# Mutations in a minibinder against an AlpA family phage regulatory protein

The target was an AlpA family phage regulatory protein from Chromobacterium violaceum.

Target sequence: MPPHVITLPETGYIRQPLLVGEAKSGKPGILPFSVSTLWRRVRAGTFPAPIKLSDRVTAWKAEDIREWLDSQNRAA

Starting binder sequence: SKLKEIYERYYKVKSALESKDSSVEEFEEYLREIERLEDESEDLHARYNKFGASAREMKMLADLFERLWILRMSIIEKRRRKKRELGLQ

All structures and binding effects reported here were computed, and none were measured.

## F65M

After F65M, predicted affinity was much lower than for the baseline, the best design so far and initially the starting binder. F65, in the binder's third helix, had packed on target V35, S36 and W39. The mutant had no reliable modelled pose, suggesting that flexible methionine could not replace the flat ring.

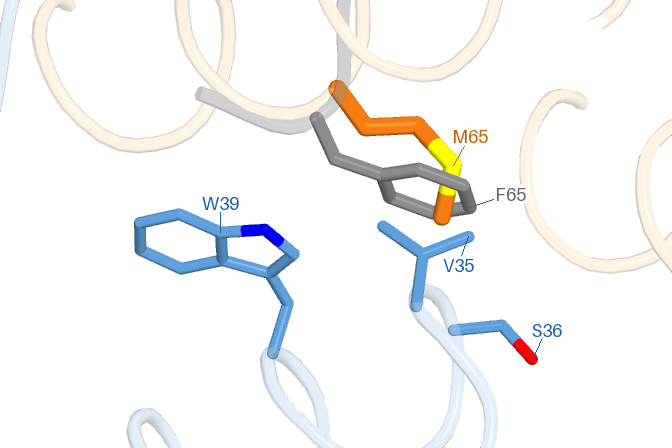
F65M overlaid on the baseline pose near V35, S36 and W39, with the old side chain gray, the new one orange and target residues blue. Here and below, any dashes link polar atoms that lie close in one sampled model; only those that persist from model to model count as bonds in the text.

## A55I

Mutant A55I had much lower predicted affinity than the baseline. Both side chains at this third-helix position touched target K24, but binder W69 lost contact with target R43, and binder I70 with target D55. The bulkier isoleucine may have shifted the helix.

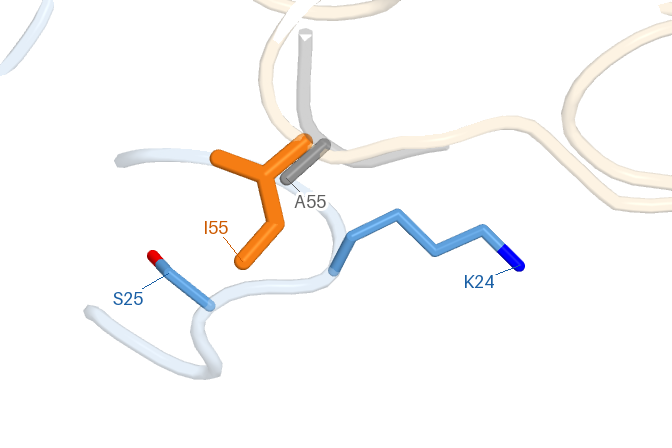
A55I beside target K24 and S25.

## G52M and W69L

Together, G52M and W69L were predicted to weaken binding greatly, and the pose became uncertain. Binder G52, in a loop, had no steady target contact, whereas third-helix W69 had covered target W39, V42, R43 and P50. Losing either the aromatic surface or glycine's flexibility could have been responsible.

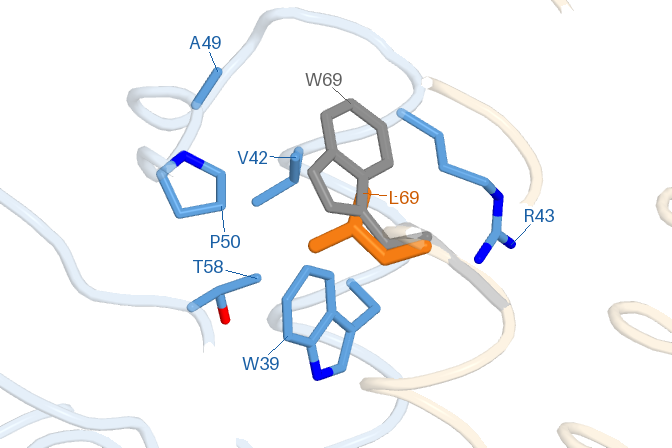
W69L overlaid on the baseline pose near target W39, V42, R43 and P50.

## E66D

After E66D, predicted affinity fell sharply, with no dependable pose. From the third helix, E66 had formed a salt bridge with target R15, packed on W39 and T58, and hydrogen-bonded to the side chain and backbone of T58. Aspartate kept the charge but, one carbon shorter, probably could not reach all these partners.

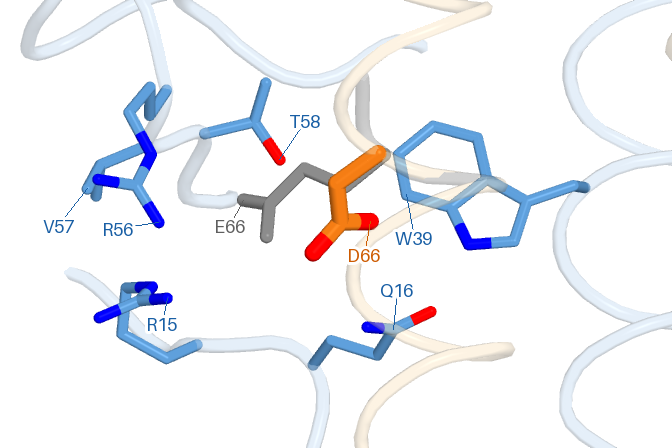
E66D overlaid on the baseline pose near target R15, W39 and T58.

## R67K

Mutant R67K ranked far below the baseline in predicted affinity and could not be placed reliably. Binder R67, also in the third helix, had sat near the like-charged target R56. Lysine kept that charge, so the contacts did not explain the loss.

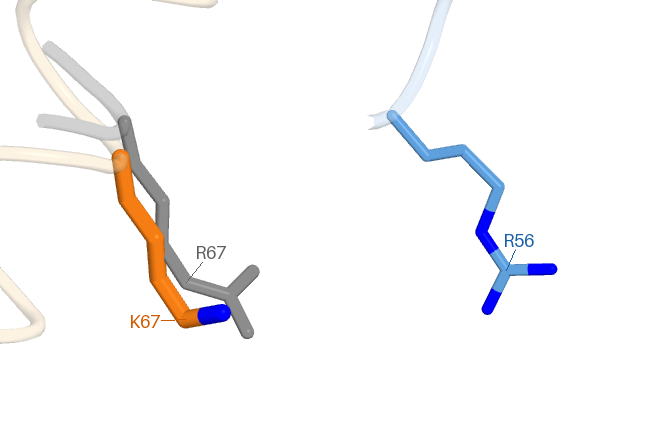
R67K beside target R56.

## E66R

The calculations predicted that E66R would greatly weaken binding, and gave no convincing pose. Arginine presumably turned the attraction to target R15 into repulsion and could not accept hydrogen bonds from target T58. The baseline remained the starting design.

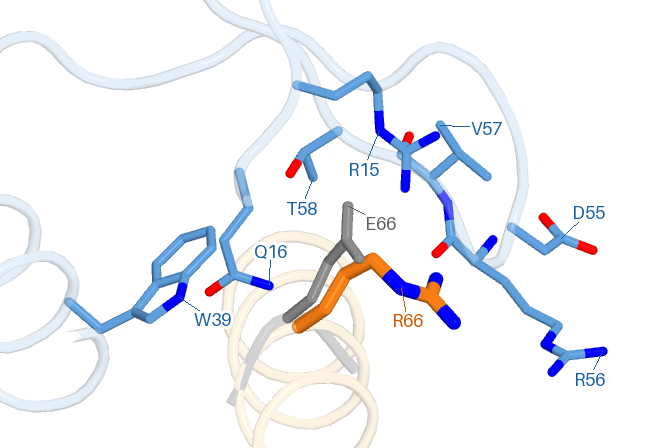
E66R overlaid on the baseline pose near target R15, W39 and T58.

## H45V and A53Q

After H45V and A53Q, predicted affinity was about the same, and the pair was not kept. H45, in the binder's second helix, had packed on target V35 and S36 and hydrogen-bonded to S36; valine only grazed S36. In the binder loop, Q53 brushed target A23 and K24, where alanine had made no steady contact. The mutations may have been neutral or offset each other.

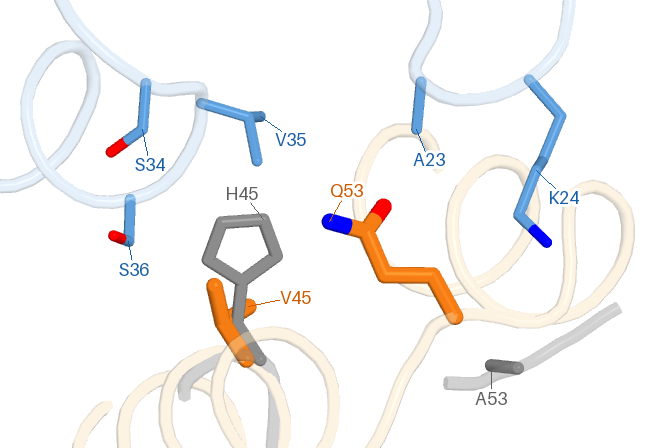
H45V and A53Q near target A23, K24, V35 and S36.

## E42S and F65L

The mutant carrying E42S and F65L had much lower predicted affinity and no settled pose. Serine removed the second-helix charge that had paired with target R40 and R43, while leucine removed the ring against target V35, S36 and W39. Either loss could have contributed.

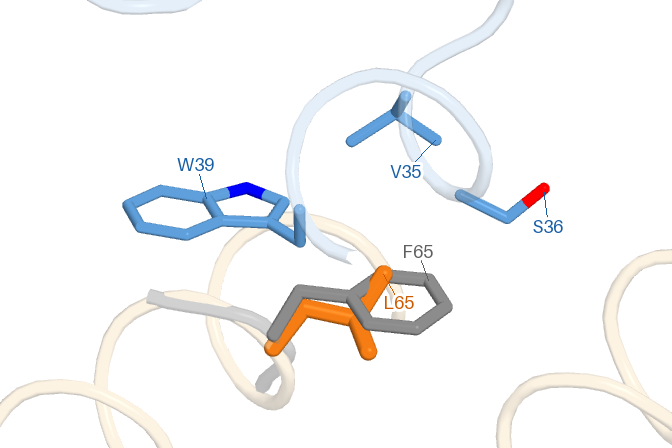
F65L overlaid on the baseline pose near target V35, S36 and W39.

## A55V and R72M

A55V with R72M was predicted to weaken binding substantially, leaving the pose unresolved. In the third helix, A55 had packed on target K24, and R72 had only skimmed target R43. These sparse contacts did not reveal which mutation mattered.

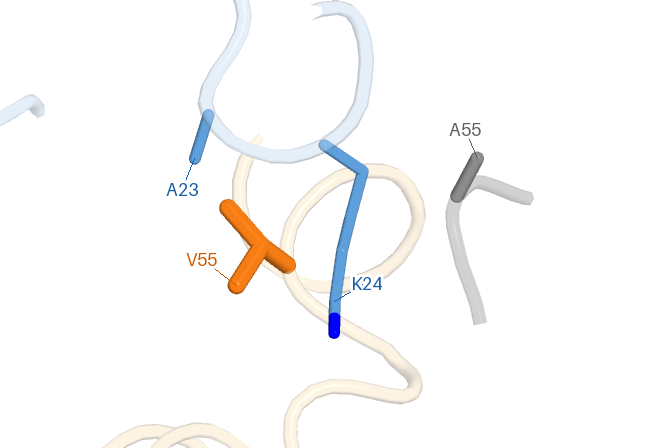
A55V overlaid on the baseline pose near target A23 and K24.

## W69Y

After W69Y, predicted affinity was higher, and this mutant became the baseline. Tyrosine kept tryptophan's packing on target W39, V42 and P50 but no longer packed on R43. Its smaller ring may have fitted this largely nonpolar patch more comfortably.

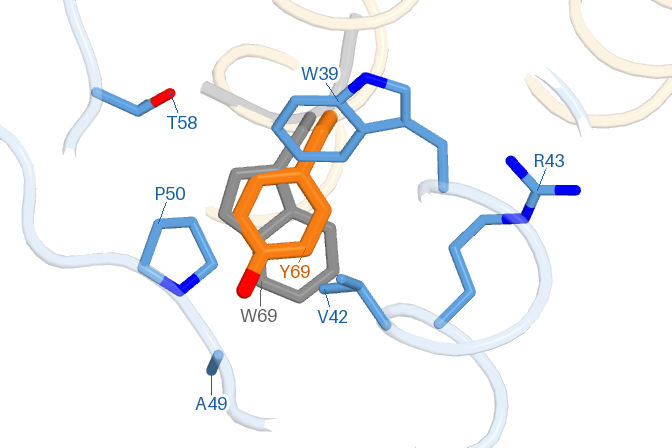
W69Y among target W39, V42, R43 and P50.

## H45N

Mutant H45N had lower predicted affinity than the W69Y baseline, in which histidine packed on target V35 and S36. Asparagine touched S36 and added a hydrogen bond to it, but lost V35. That loss was an incomplete explanation, since valine had also lost V35 in a double mutant with little predicted change.

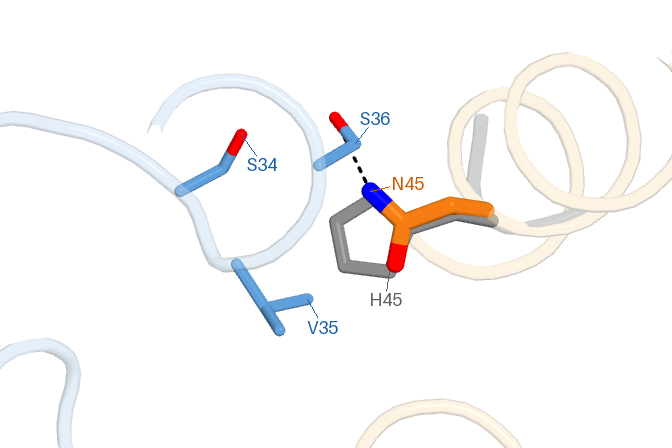
H45N beside target S34, V35 and S36.

## E38H and F65W

In combination, E38H and F65W were predicted to weaken binding markedly. In the second helix, H38 still packed on target R43 but lacked glutamate's salt bridge, while W65 touched the same target residues as phenylalanine. Binder E35 and D39 replaced E42 in pairing with R43, and binder H45 lost target V35 and S36. This suggested that the second helix had shifted, though neither mutation could be singled out.

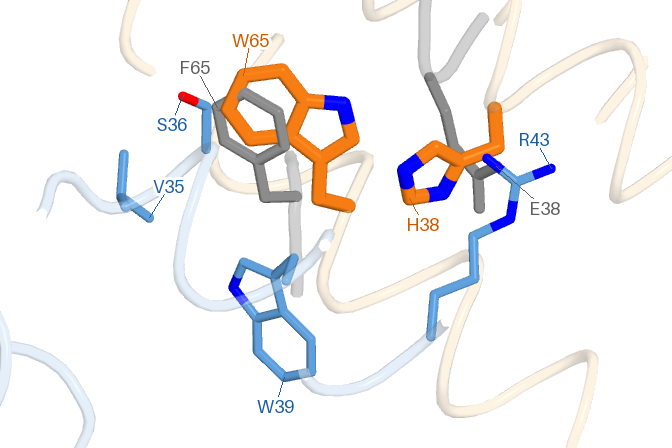
F65W and E38H near target V35, S36, W39 and R43.

## D63S and Y69H

After D63S and Y69H, predicted affinity was much lower and the pose was unreliable. Third-helix D63 had made only marginal contact with target Q16. The smaller, more polar histidine may have covered target W39, V42 and P50 poorly, but its effect was not isolated.

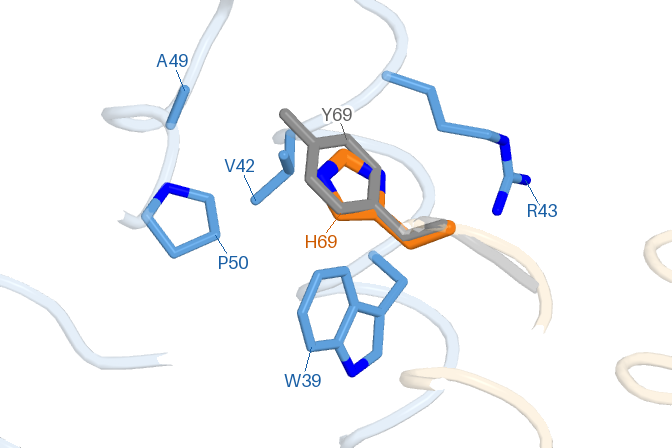
Y69H overlaid on the baseline pose near target W39, V42 and P50.

## E38N and K59D

The mutant with E38N and K59D had higher predicted affinity and became the baseline. N38 still packed on target R43, with a hydrogen bond replacing the salt bridge. Third-helix K59 had made no steady contact, whereas D59 packed on target E22 and A23 and hydrogen-bonded to the backbone of A23 and K24. Binder A55 also gained contact with target A23, and binder M73 and S74 with target K52.

A carboxylate suits backbone NH groups, which may have outweighed the like charge of nearby E22. Neither mutation was tested alone.

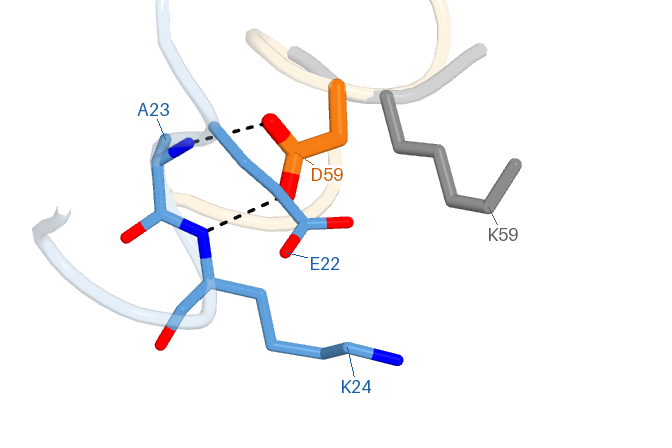
K59D beside target E22, A23 and K24.

## A55V and D63N

A55V with D63N was predicted to leave binding essentially unchanged and was not adopted. Valine added target K24 to alanine's contact with A23, while N63, like aspartate, only grazed target Q16. Binder D59 lost its packing on target E22 and A23, and binder A62 lost target V35, possibly cancelling any gain. Valine at 55 was thus tolerated in this setting.

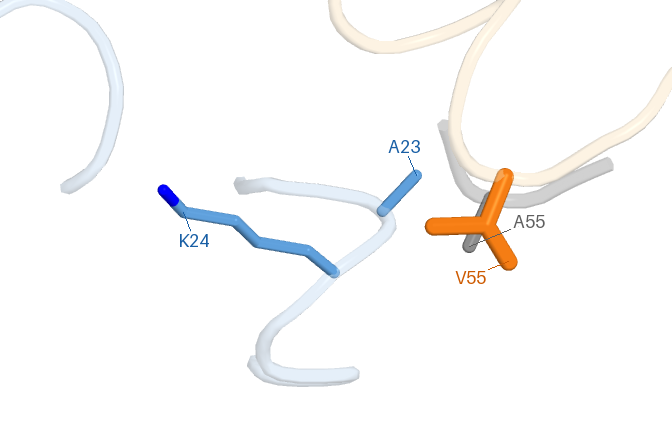
A55V beside target A23 and K24.

## E42Q and A62K

After E42Q and A62K, predicted affinity dropped steeply, and no reliable pose emerged. Glutamine removed the charge paired with target R43. Third-helix A62 had packed on target V35 and hydrogen-bonded through its backbone to target Q16, probably leaving little room for lysine. The two effects could not be separated.

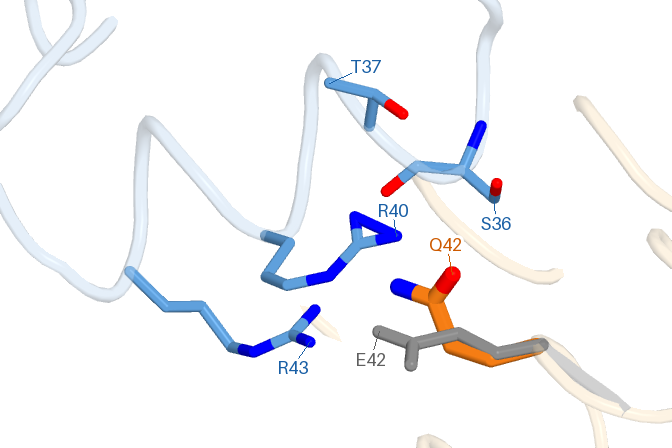
E42Q overlaid on the baseline pose near target R40 and R43.

## F65W

Mutant F65W had lower predicted affinity than the baseline. Tryptophan retained the packing on target V35, S36 and W39, but binder H45 lost V35, suggesting that the larger ring displaced a neighbor.

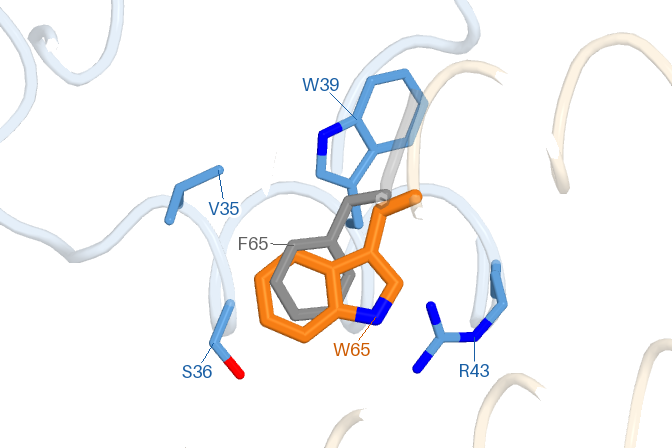
F65W among target V35, S36, W39 and R43.

## F65Y

F65Y was predicted to weaken binding and was not kept. Tyrosine also retained the packing on target V35, S36 and W39, yet binder H45 and A62 lost target V35, and binder M73 lost target K52. The added hydroxyl may have disturbed a close fit.

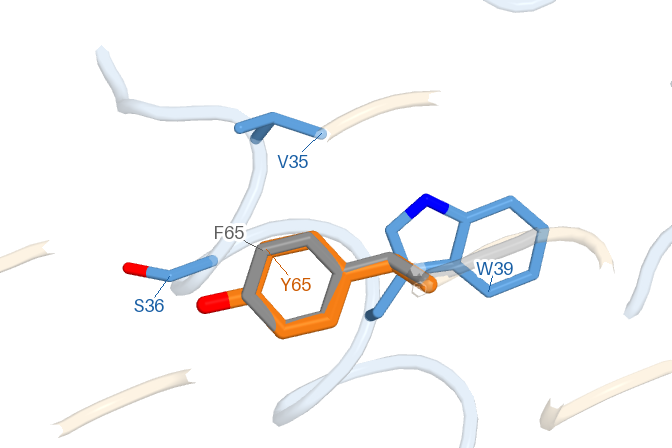
F65Y among target V35, S36 and W39.

## The final design

The best design carried E38N, K59D and W69Y. It was predicted to bind much more strongly than the starting design, with a confidently modelled interface.

Final binder sequence: SKLKEIYERYYKVKSALESKDSSVEEFEEYLREIERLNDESEDLHARYNKFGASAREMDMLADLFERLYILRMSIIEKRRRKKRELGLQ

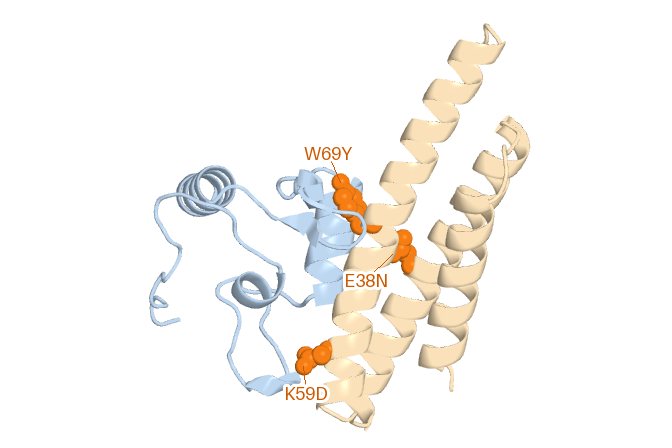
The final complex, with the target pale blue, the binder pale orange and the side chains that differ from the start as orange spheres.

## What the predictions favored against this target

The predictions favored two single aromatic rings on the binder's third helix, both against target W39: phenylalanine at 65, also covering target V35 and S36, and tyrosine at 69, also covering target V42 and P50. Between them, position 66 called for glutamate, with the charge and reach to engage target R15 and T58. Binder I70, never varied, packed on target K52 and D55 through T58.

At the edges, the preferred design had binder D59 against the backbone of target A23 and K24, binder N38 and E42 against target R43, and binder H45 against target V35 and S36. Small residues at binder 55 and 62 appeared safest. Support at 38, 42, 59 and 62 came only from paired mutations.

The predictions argued against methionine or larger rings at binder 65, aspartate or arginine at 66, isoleucine at 55, asparagine at 45 and lysine at 67. Even mutations that preserved charge or aromatic character often lowered predicted affinity, so exact length and shape appeared to matter as much as chemical class.